The surface we are looking at belongs to a bacterial phytanoyl-CoA dioxygenase family protein. It is a helical stretch where hydrophobic side chains lie among charged ones, bordered by a strand and loops rich in acidic residues. The binder covering it was a nanobody.

Here is the target: MTAGNEDKLRLLKAEYDRDGFVVVRGFLSDAEVRELRIRALPLADRMTSQDHGAGKYKNVIKSLHHYDGYLDAQLKSGKHVQFLEQLLGGEVAGLSVAWFGRPEGDLQGIGPHIDALGREGDSKGGVTIWFALDPVNIKNGCLQYLSGSHREEYANVMPIPNIDQESTDVIAAELEPGDAVVHSARTVHWSGGNHSDEPRDAVSFFYSCPSDSAERQASGFH

And here is the starting nanobody: QLQLQESGPGLVKPSETLSLTCTVSGGSVSSRESYWGWIRQPPGKGLEWIGHIYYNGFTFYNPSLENRVTISVDTSKNQFSLKLSSVTAADTAVYYCARGNFLSRRGDGNYFDYRGQGTLVTVSS

Modelled complex:
Amino acid sequence: MTAGNEDKLRLLKAEYDRDGFVVVRGFLSDAEVRELRIRALPLADRMTSQDHGAGKYKNVIKSLHHYDGYLDAQLKSGKHVQFLEQLLGGEVAGLSVAWFGRPEGDLQGIGPHIDALGREGDSKGGVTIWFALDPVNIKNGCLQYLSGSHREEYANVMPIPNIDQESTDVIAAELEPGDAVVHSARTVHWSGGNHSDEPRDAVSFFYSCPSDSAERQASGFH
Amino acid sequence: QLQLQESGPGLVKPSETLSLTCTVSGGSVSSRESYWGWIRQPPGKGLEWIGHIYYNGFTFYNPSLENRVTISVDTSKNQFSLKLSSVTAADTAVYYCARGNFLSRRGDGNYFDYRGQGTLVTVSS
């Protein structure tokens, strides 16, 4: 809207296009972090106890928007939706709200992977915005990214083999509560376990971009 | 200011049900900002989280105890309770009721920022 906000968006877009992810500090207020936690934590705990984890990841609970009207509204029309559309230059369609828990003593991380897009697993048109609800760092399992990896093709397997997690191209996204990291579905990322003495929680929103739009055909996509 | 007071029998026979009540004053068990639960400390051991109940009635229990635990709320009395069935000597412990706050979470499965003084429950013939 203002010239200062457009300059900030331009810099964020450049970083996102270069790296395949971008950190946005202070995206959510304390009240918004609190509301996400109030809405999501009871659902996540209940669904974890009902064995609704994502495969072997007991503390990753997907599709929370089916069970809570606030989370569904945030997926469809939260302030981050317009932000993502500006960042990507096109419309997005909400697929899932997920809880990413890492309780104390949960030393199992999530290995290098790209995000599957919807039912077809297409990573080219997807984006995640991931909100920290607690301080997030290397010790407690922050997201780590292979910077620029979105420009390469990777097998959609978990874990992707032969990823050099010690490369100088690896960036750890350390966050404070209310910070966000936005990543392309094509960007290779992982997280370690929680070696701290406190839980570390996050909520993510996953989106697709409409494919094969008339605008993409007009721009010379063949 | 918030106070939590445990009450219930101090002696329970094996195979029976341990039943405790926590009376809350200076706060409401119905608060969206809080959740309510139980922890215990067996003699010579550390604190063990039993479970808690959220404002919307959802419960989350320690998997090792979940088949024997029920936590419930009585909003009319501003109380919440613990029932632990089929007790054995291993259930002898100091039991604490506790309040969690969504902003003030603590680690190790013990999600509470305030607890009562505790009450000893002995399981004995």
């Amino acid at each position: 809207m203002t010239a200062g906000n457009e300059d900030k968006l331009r810099l964020l877009k450049a970083e996102y296009d270069r790296d395949g992810f971008v950190v946005v500090r202070g995206f959510l207020s304390d009240a918004e972090v609190r509301e996400l936690r109030i809405r999501a934590l009871p659902l996540a705990d209940r669904m974890t106890s009902q064995d609704h984890g994502a495969g072997k990841y007991k503390n990753v609970i997907k599709s929370l928007h089916h069970y809570d009207g606030y989370l569904d509204a945030q997926l469809k029309s939260g302030k981050h939706v317009q932000f993502l559309e500006q960042l990507l230059g096109g419309e997005v369609a909400g697929l899932s709200v997920a809880w990413f828990g890492r309780p104390e003593g949960d030393l199992q991380g999530i290995g290098p992977h790209i995000d599957a897009l919807g039912r077809e697993g297409d990573s080219k048109g997807g984006v995640t915005i991931w909100f920290a609800l607690d301080p997030v760092n290397i010790k407690n399992g922050c997201l780590q990214y292979l910077s620029g990896s979105h420009r390469e093709e990777y097998a959609n397997v978990m874990p992707i083999p032969n990823i050099d997690q010690e490369s100088t191209d690896v960036i750890a996204a350390e966050l404070e509560p209310g910070d966000a990291v936005v990543h392309s579905a094509r960007t290779v990322h992982w997280s370690g376990g929680n070696h701290s003495d406190e839980p570390r929680d996050a909520v993510s929103f996953f989106y697709s971009c409409p494919s094969d739009s008339a605008e993409r055909q007009a721009s010379g996509f063949h | 200011q918030l106070q939590l007071q445990e009450s219930g029998p101090g002696l329970v026979k094996p195979s029976e049900t341990l039943s405790l009540t926590c009376t809350v004053s200076g706060g409401s068990v119905s608060s969206r900002e809080s959740y309510w639960g139980w922890i215990r400390q067996p003699p010579g051991k550390g604190l063990e989280w039993i479970g808690h109940i959220y404002y919307n009635g959802f419960t989350f229990y320690n998997p090792s105890l979940e088949n024997r635990v029920t936590i419930s709320v009585d909003t009319s009395k501003n109380q919440f309770s613990l029932k632990l069935s089929s007790v054995t000597a291993a259930d002898t412990a100091v039991y604490y009721c506790a309040r969690g706050n969504f902003l003030s979470r603590r680690g190790d499965g013990n999600y509470f920022d305030y607890r009562g003084q505790g009450t000893l429950v002995t399981v004995s013939s």

Every structure and outcome you will see was computed, with each verdict coming from a predicted interface and none from an experiment. Numbering is sequential along each chain and follows no antibody scheme. Each round began from the best design so far, which I'll call the parent sequence.

## Round 1: R105I

We begin in CDR3, where binder R105 lay against the target's L41 and P199 and formed a salt bridge with D201. Per the model, R105I probably impaired recognition of the target, so the parent sequence stayed. The variant could not be placed reliably, which leaves the lost charge pairing as only a plausible cause.

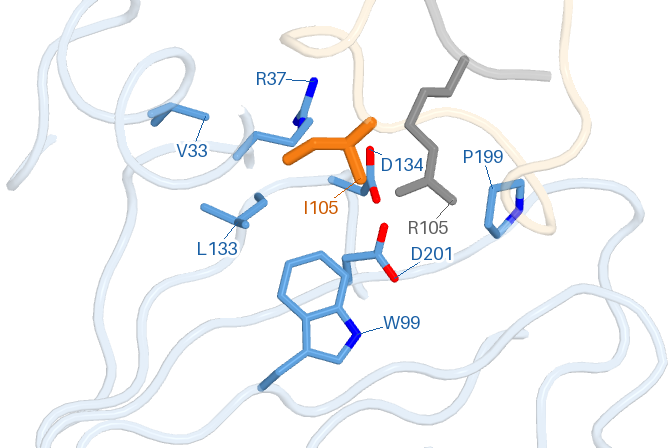
R105I is laid onto the earlier design's pose, with the old side chain gray, the new one orange, and target residues including R37, P199 and D201 blue. The close-ups each come from a single predicted structure, whose polar contacts are dashed; a bond that most other predictions lack is treated as absent in the text.

## Round 2: R32Y

In CDR1, binder R32 paired with the target's E35 while sitting near the positive R39. Binding-wise, the R32Y variant was predicted to be impaired, and it was dropped. No trustworthy pose emerged, but giving up the attraction to E35 may have outweighed any relief from R39.

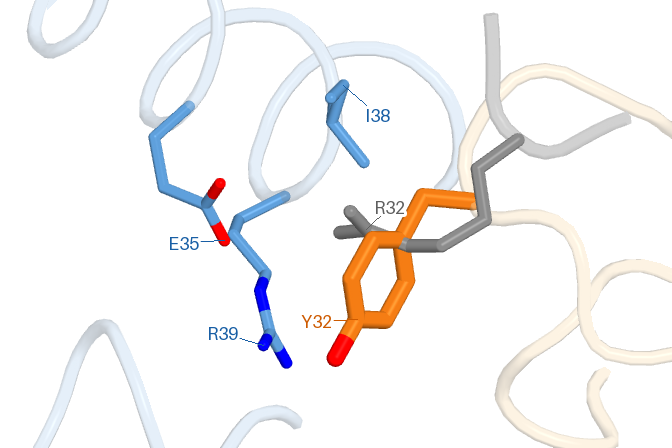
R32Y is shown with target E35, I38 and R39.

## Round 3: F102L

Binder F102, in CDR3, rested on the target's R37, I38, L41 and P42, with a backbone hydrogen bond to R37. With F102L swapped in, the nanobody ended up a stronger predicted binder and became the parent sequence.

Leucine kept the hydrogen bond and the packing on L41 and P42. Elsewhere, binder R32 reached target I38, and binder R105 gained a salt bridge to D45 while nearing the like-charged R37. A smaller hydrophobic side chain may have let the loops settle better against the helix.

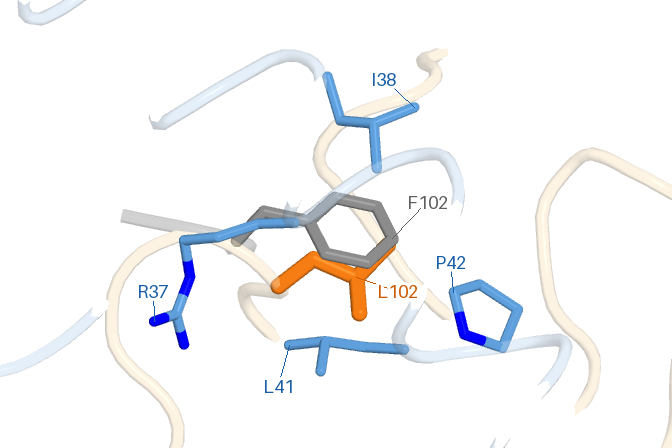
F102L is shown with target R37, I38, L41 and P42.

## Round 4: R105S

Binder R105 now bridged to the target's D45 and D201 and touched L41. In silico, the R105S variant's affinity declined sharply relative to the parent sequence, which was retained. There was no dependable pose to inspect, though a short, neutral serine presumably could replace neither arginine's reach nor its charge.

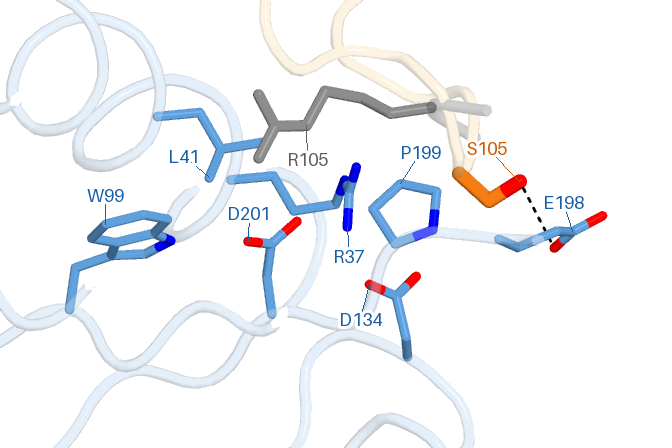
R105S appears among target residues including R37, L41 and D201.

## Round 5: R32M

Binder R32 was by now both pairing with target E35 and leaning on I38. The predicted effect of R32M on binding was strongly unfavorable, and arginine stayed. The variant's placement was uncertain. Methionine is long but uncharged, so the result suggests that hydrophobic contact alone was not enough here.

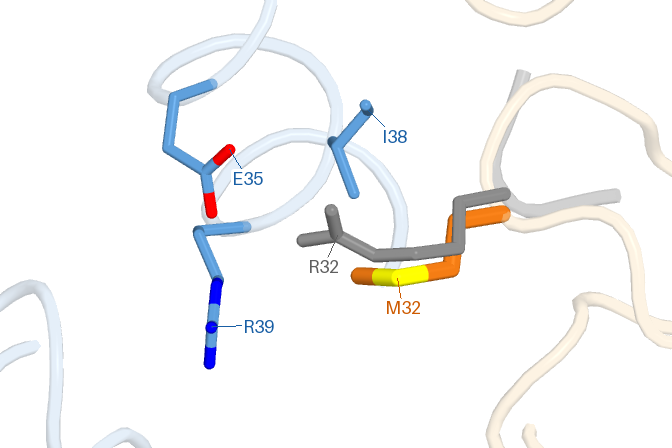
R32M appears beside target E35, I38 and R39.

## Round 6: Y55M

Over in CDR2, binder Y55 lay against target I38 and hydrogen-bonded to its backbone. Following Y55M, the modelled complex was less stable, and the replacement was discarded. Methionine made no lasting target contact, and binder R105 lost its salt bridges to D45 and D201. The tyrosine's ring and hydroxyl probably helped position more than their own loop.

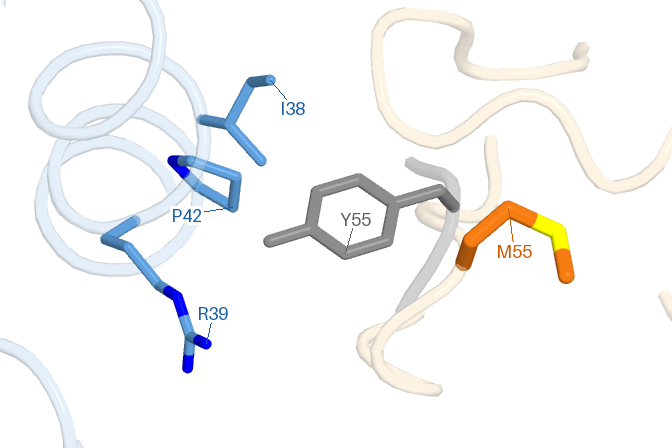
Y55M is shown with target I38, R39 and P42.

## Round 7: D108R

Binder D108, in CDR3, only grazed the target's E104, and D108R reversed its charge. Per the model, this probably enhanced recognition by a wide margin, and it entered the parent sequence.

The arginine lay on target P199 and formed a salt bridge with D201, despite the nearby R37. Binder R105 left D45, D201 and R37 and packed against D134, while binder H52 gained a hydrogen bond to D45 and S104 a backbone one to R37. Positive charge likely suited this acidic border, and the rearrangement may have contributed too.

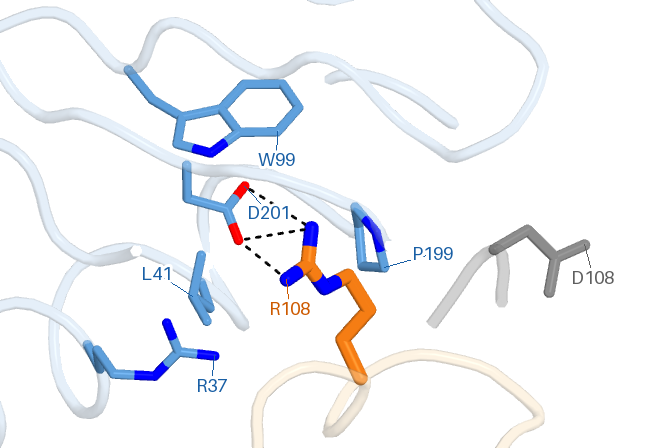
D108R is shown with the old binder laid onto the new pose, near target R37, P199 and D201.

## Round 8: R105Y

In its new location, binder R105 formed salt bridges with target D134 and E198 and a hydrogen bond to the P199 backbone. For binding, the R105Y variant was computed to be impaired, so it was set aside.

Tyrosine packed against D134 and P135 but could not pair charges. Binder H52 lost its bond to D45, and binder R106 traded E104 and D197 for E198. New contacts from binder R108 to L41 and D45 apparently did not compensate.

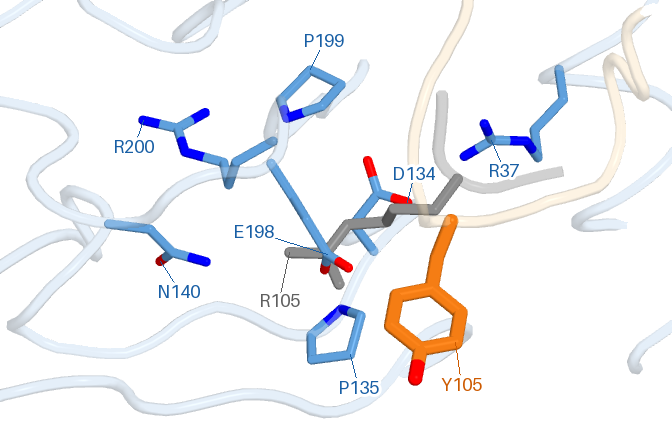
R105Y appears among target residues including D134, P135, E198 and P199.

## Round 9: L102W

Binder L102 sat on the target's L41 and P42. Swapping in L102W gave a much weaker predicted binder, and leucine remained. Tryptophan kept those contacts and the backbone bond to R37, and even reached D45, but binder F58 lost its hold on P42 and L43. The large ring may have crowded its neighbour off the helix.

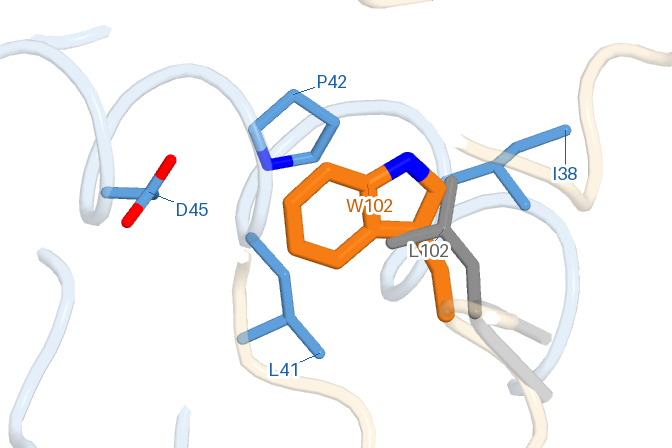
L102W is shown with target I38, L41, P42 and D45.

## Round 10: R32H/F60R/R108T

This round changed every CDR. Binder R32 had paired with target E35, F60 had covered D45, R46 and S49, and R108 had paired with D201. In silico, the affinity of R32H/F60R/R108T was about on par with the parent sequence, which stayed in place.

H32 kept only the packing on I38, T108 touched L41, and binder R105 lost its D134 salt bridge and P199 hydrogen bond. Meanwhile, R60 gained a salt bridge with D45 and hydrogen bonds to that residue's backbone and to T48. Gains may have offset losses, but we cannot separate the replacements.

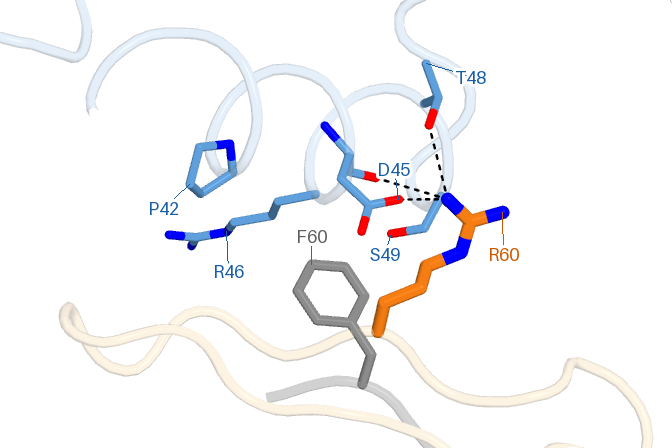
F60R is shown with target residues including D45, T48 and S49.

## Round 11: F60H

Binder F60 therefore still lay across the target's polar D45, R46 and S49. The computed effect of F60H on binding was favorable, and it was carried forward. Histidine kept the packing on D45 and S49 and added a hydrogen bond to D45. It probably matched this polar stretch better than a bulky phenyl ring did.

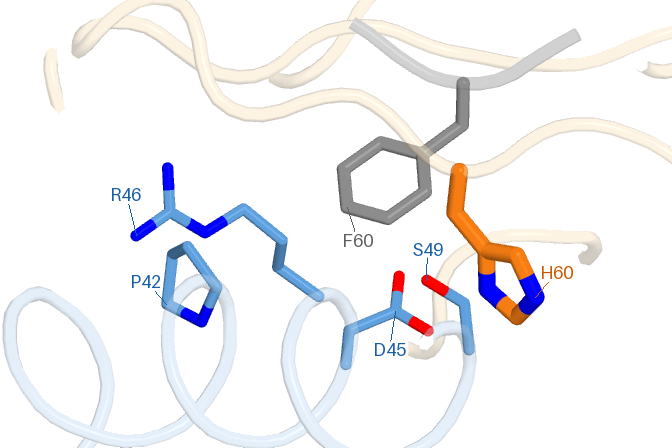
F60H appears beside target P42, D45, R46 and S49.

## Round 12: G107E

Binder G107, in CDR3, just brushed the target's R37 and L41. Following G107E, the complex was predicted to be less stable, so glycine stayed. Glutamate scarcely met target E104 and P199, while binder S104 lost its bond to R37 and binder R106 its links to E104 and D197. The loop may have needed glycine's flexibility, or the acidic surroundings may have repelled the new charge.

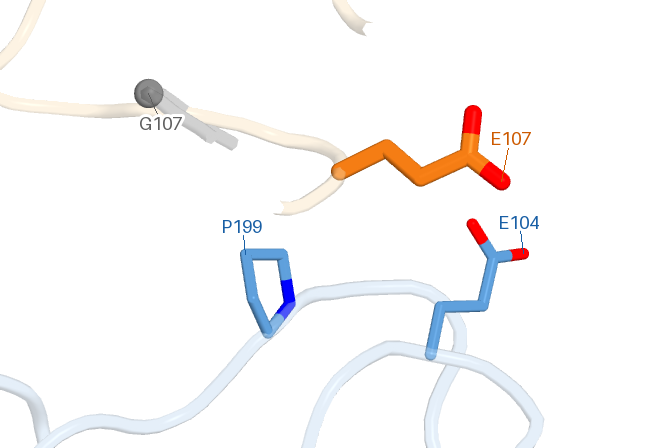
G107E is shown with the old binder laid onto the new pose, beside target E104 and P199.

## Round 13: L102Y

Back at the helix, binder L102 still rested on target L41 and P42. According to the model, L102Y probably impaired recognition severely, and it was not kept. Tyrosine preserved the old contacts and added packing and a hydrogen bond with D45, so the contacts don't explain the result. Aromatic bulk may simply have fitted poorly, since phenylalanine and tryptophan also trailed leucine.

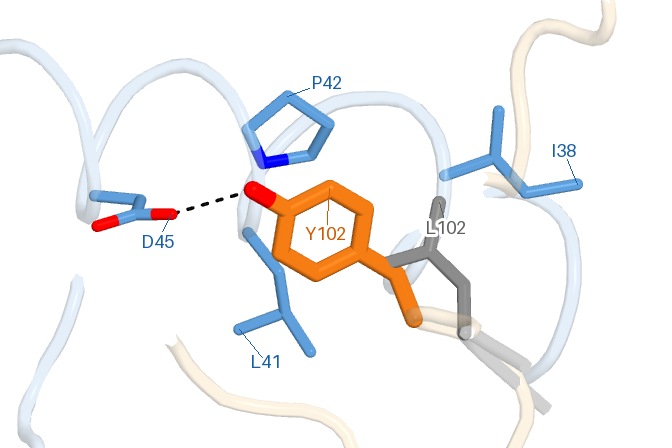
L102Y appears with target I38, L41, P42 and D45.

## Round 14: F58I/T59W/H60V

In CDR2, binder F58 covered target P42, L43 and R46, binder T59 had no consistent contact, and H60 hydrogen-bonded to target D45. Binding-wise, the F58I/T59W/H60V variant was predicted to be improved, and it became the parent sequence.

I58 kept the same partners, W59 lay against R46 and made a backbone hydrogen bond to it, and V60 packed on D45 and R46 without histidine's hydrogen bond. Binder G109 gained a backbone bond to D45, and binder R106 reached P199. A closer fit around R46 may have helped, though no single replacement can take the credit.

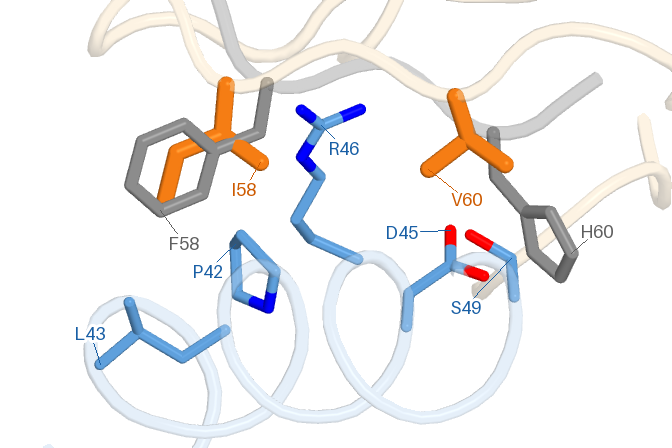
F58I and H60V are shown with target P42, L43, D45, R46 and S49.

## What the predictions favored

The best design overall carried F58I/T59W/F60V/F102L/D108R. Its interface was modelled with confidence, and its predicted binding ranked far above the start.

Here is its sequence: QLQLQESGPGLVKPSETLSLTCTVSGGSVSSRESYWGWIRQPPGKGLEWIGHIYYNGIWVYNPSLENRVTISVDTSKNQFSLKLSSVTAADTAVYYCARGNLLSRRGRGNYFDYRGQGTLVTVSS

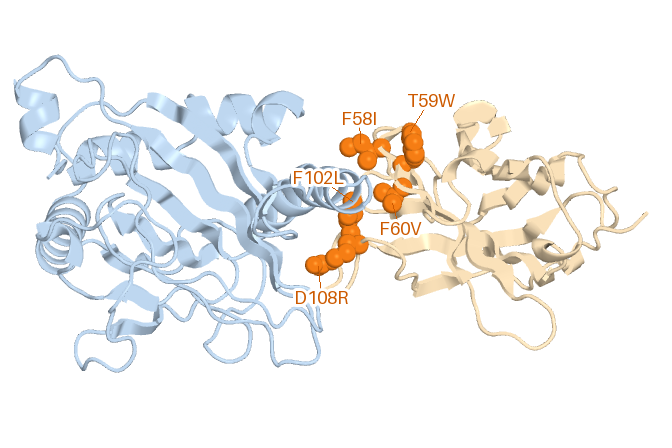
The whole final complex is shown with the target pale blue, the binder pale orange, and side chains that differ from the start as orange spheres.

So what did this target want? Along its helix, the predictions favored a modest aliphatic side chain at binder position 102, over P42, and tyrosine at 55, against I38. Isoleucine, tryptophan and valine at 58 to 60 did well as a set around D45 and R46, and histidine alone beat phenylalanine at 60.

At the acidic sites, they favored binder arginines: 32 facing E35, 105 facing D134 and E198, and 108 facing D201. Those at 32 and 108 were given up without clear cost only in a combination that added arginine at 60.

The things to avoid, by these predictions, were aromatic rings at 102, uncharged residues at 105, tyrosine or methionine at 32, methionine at 55, and acidic side chains at 107 or 108.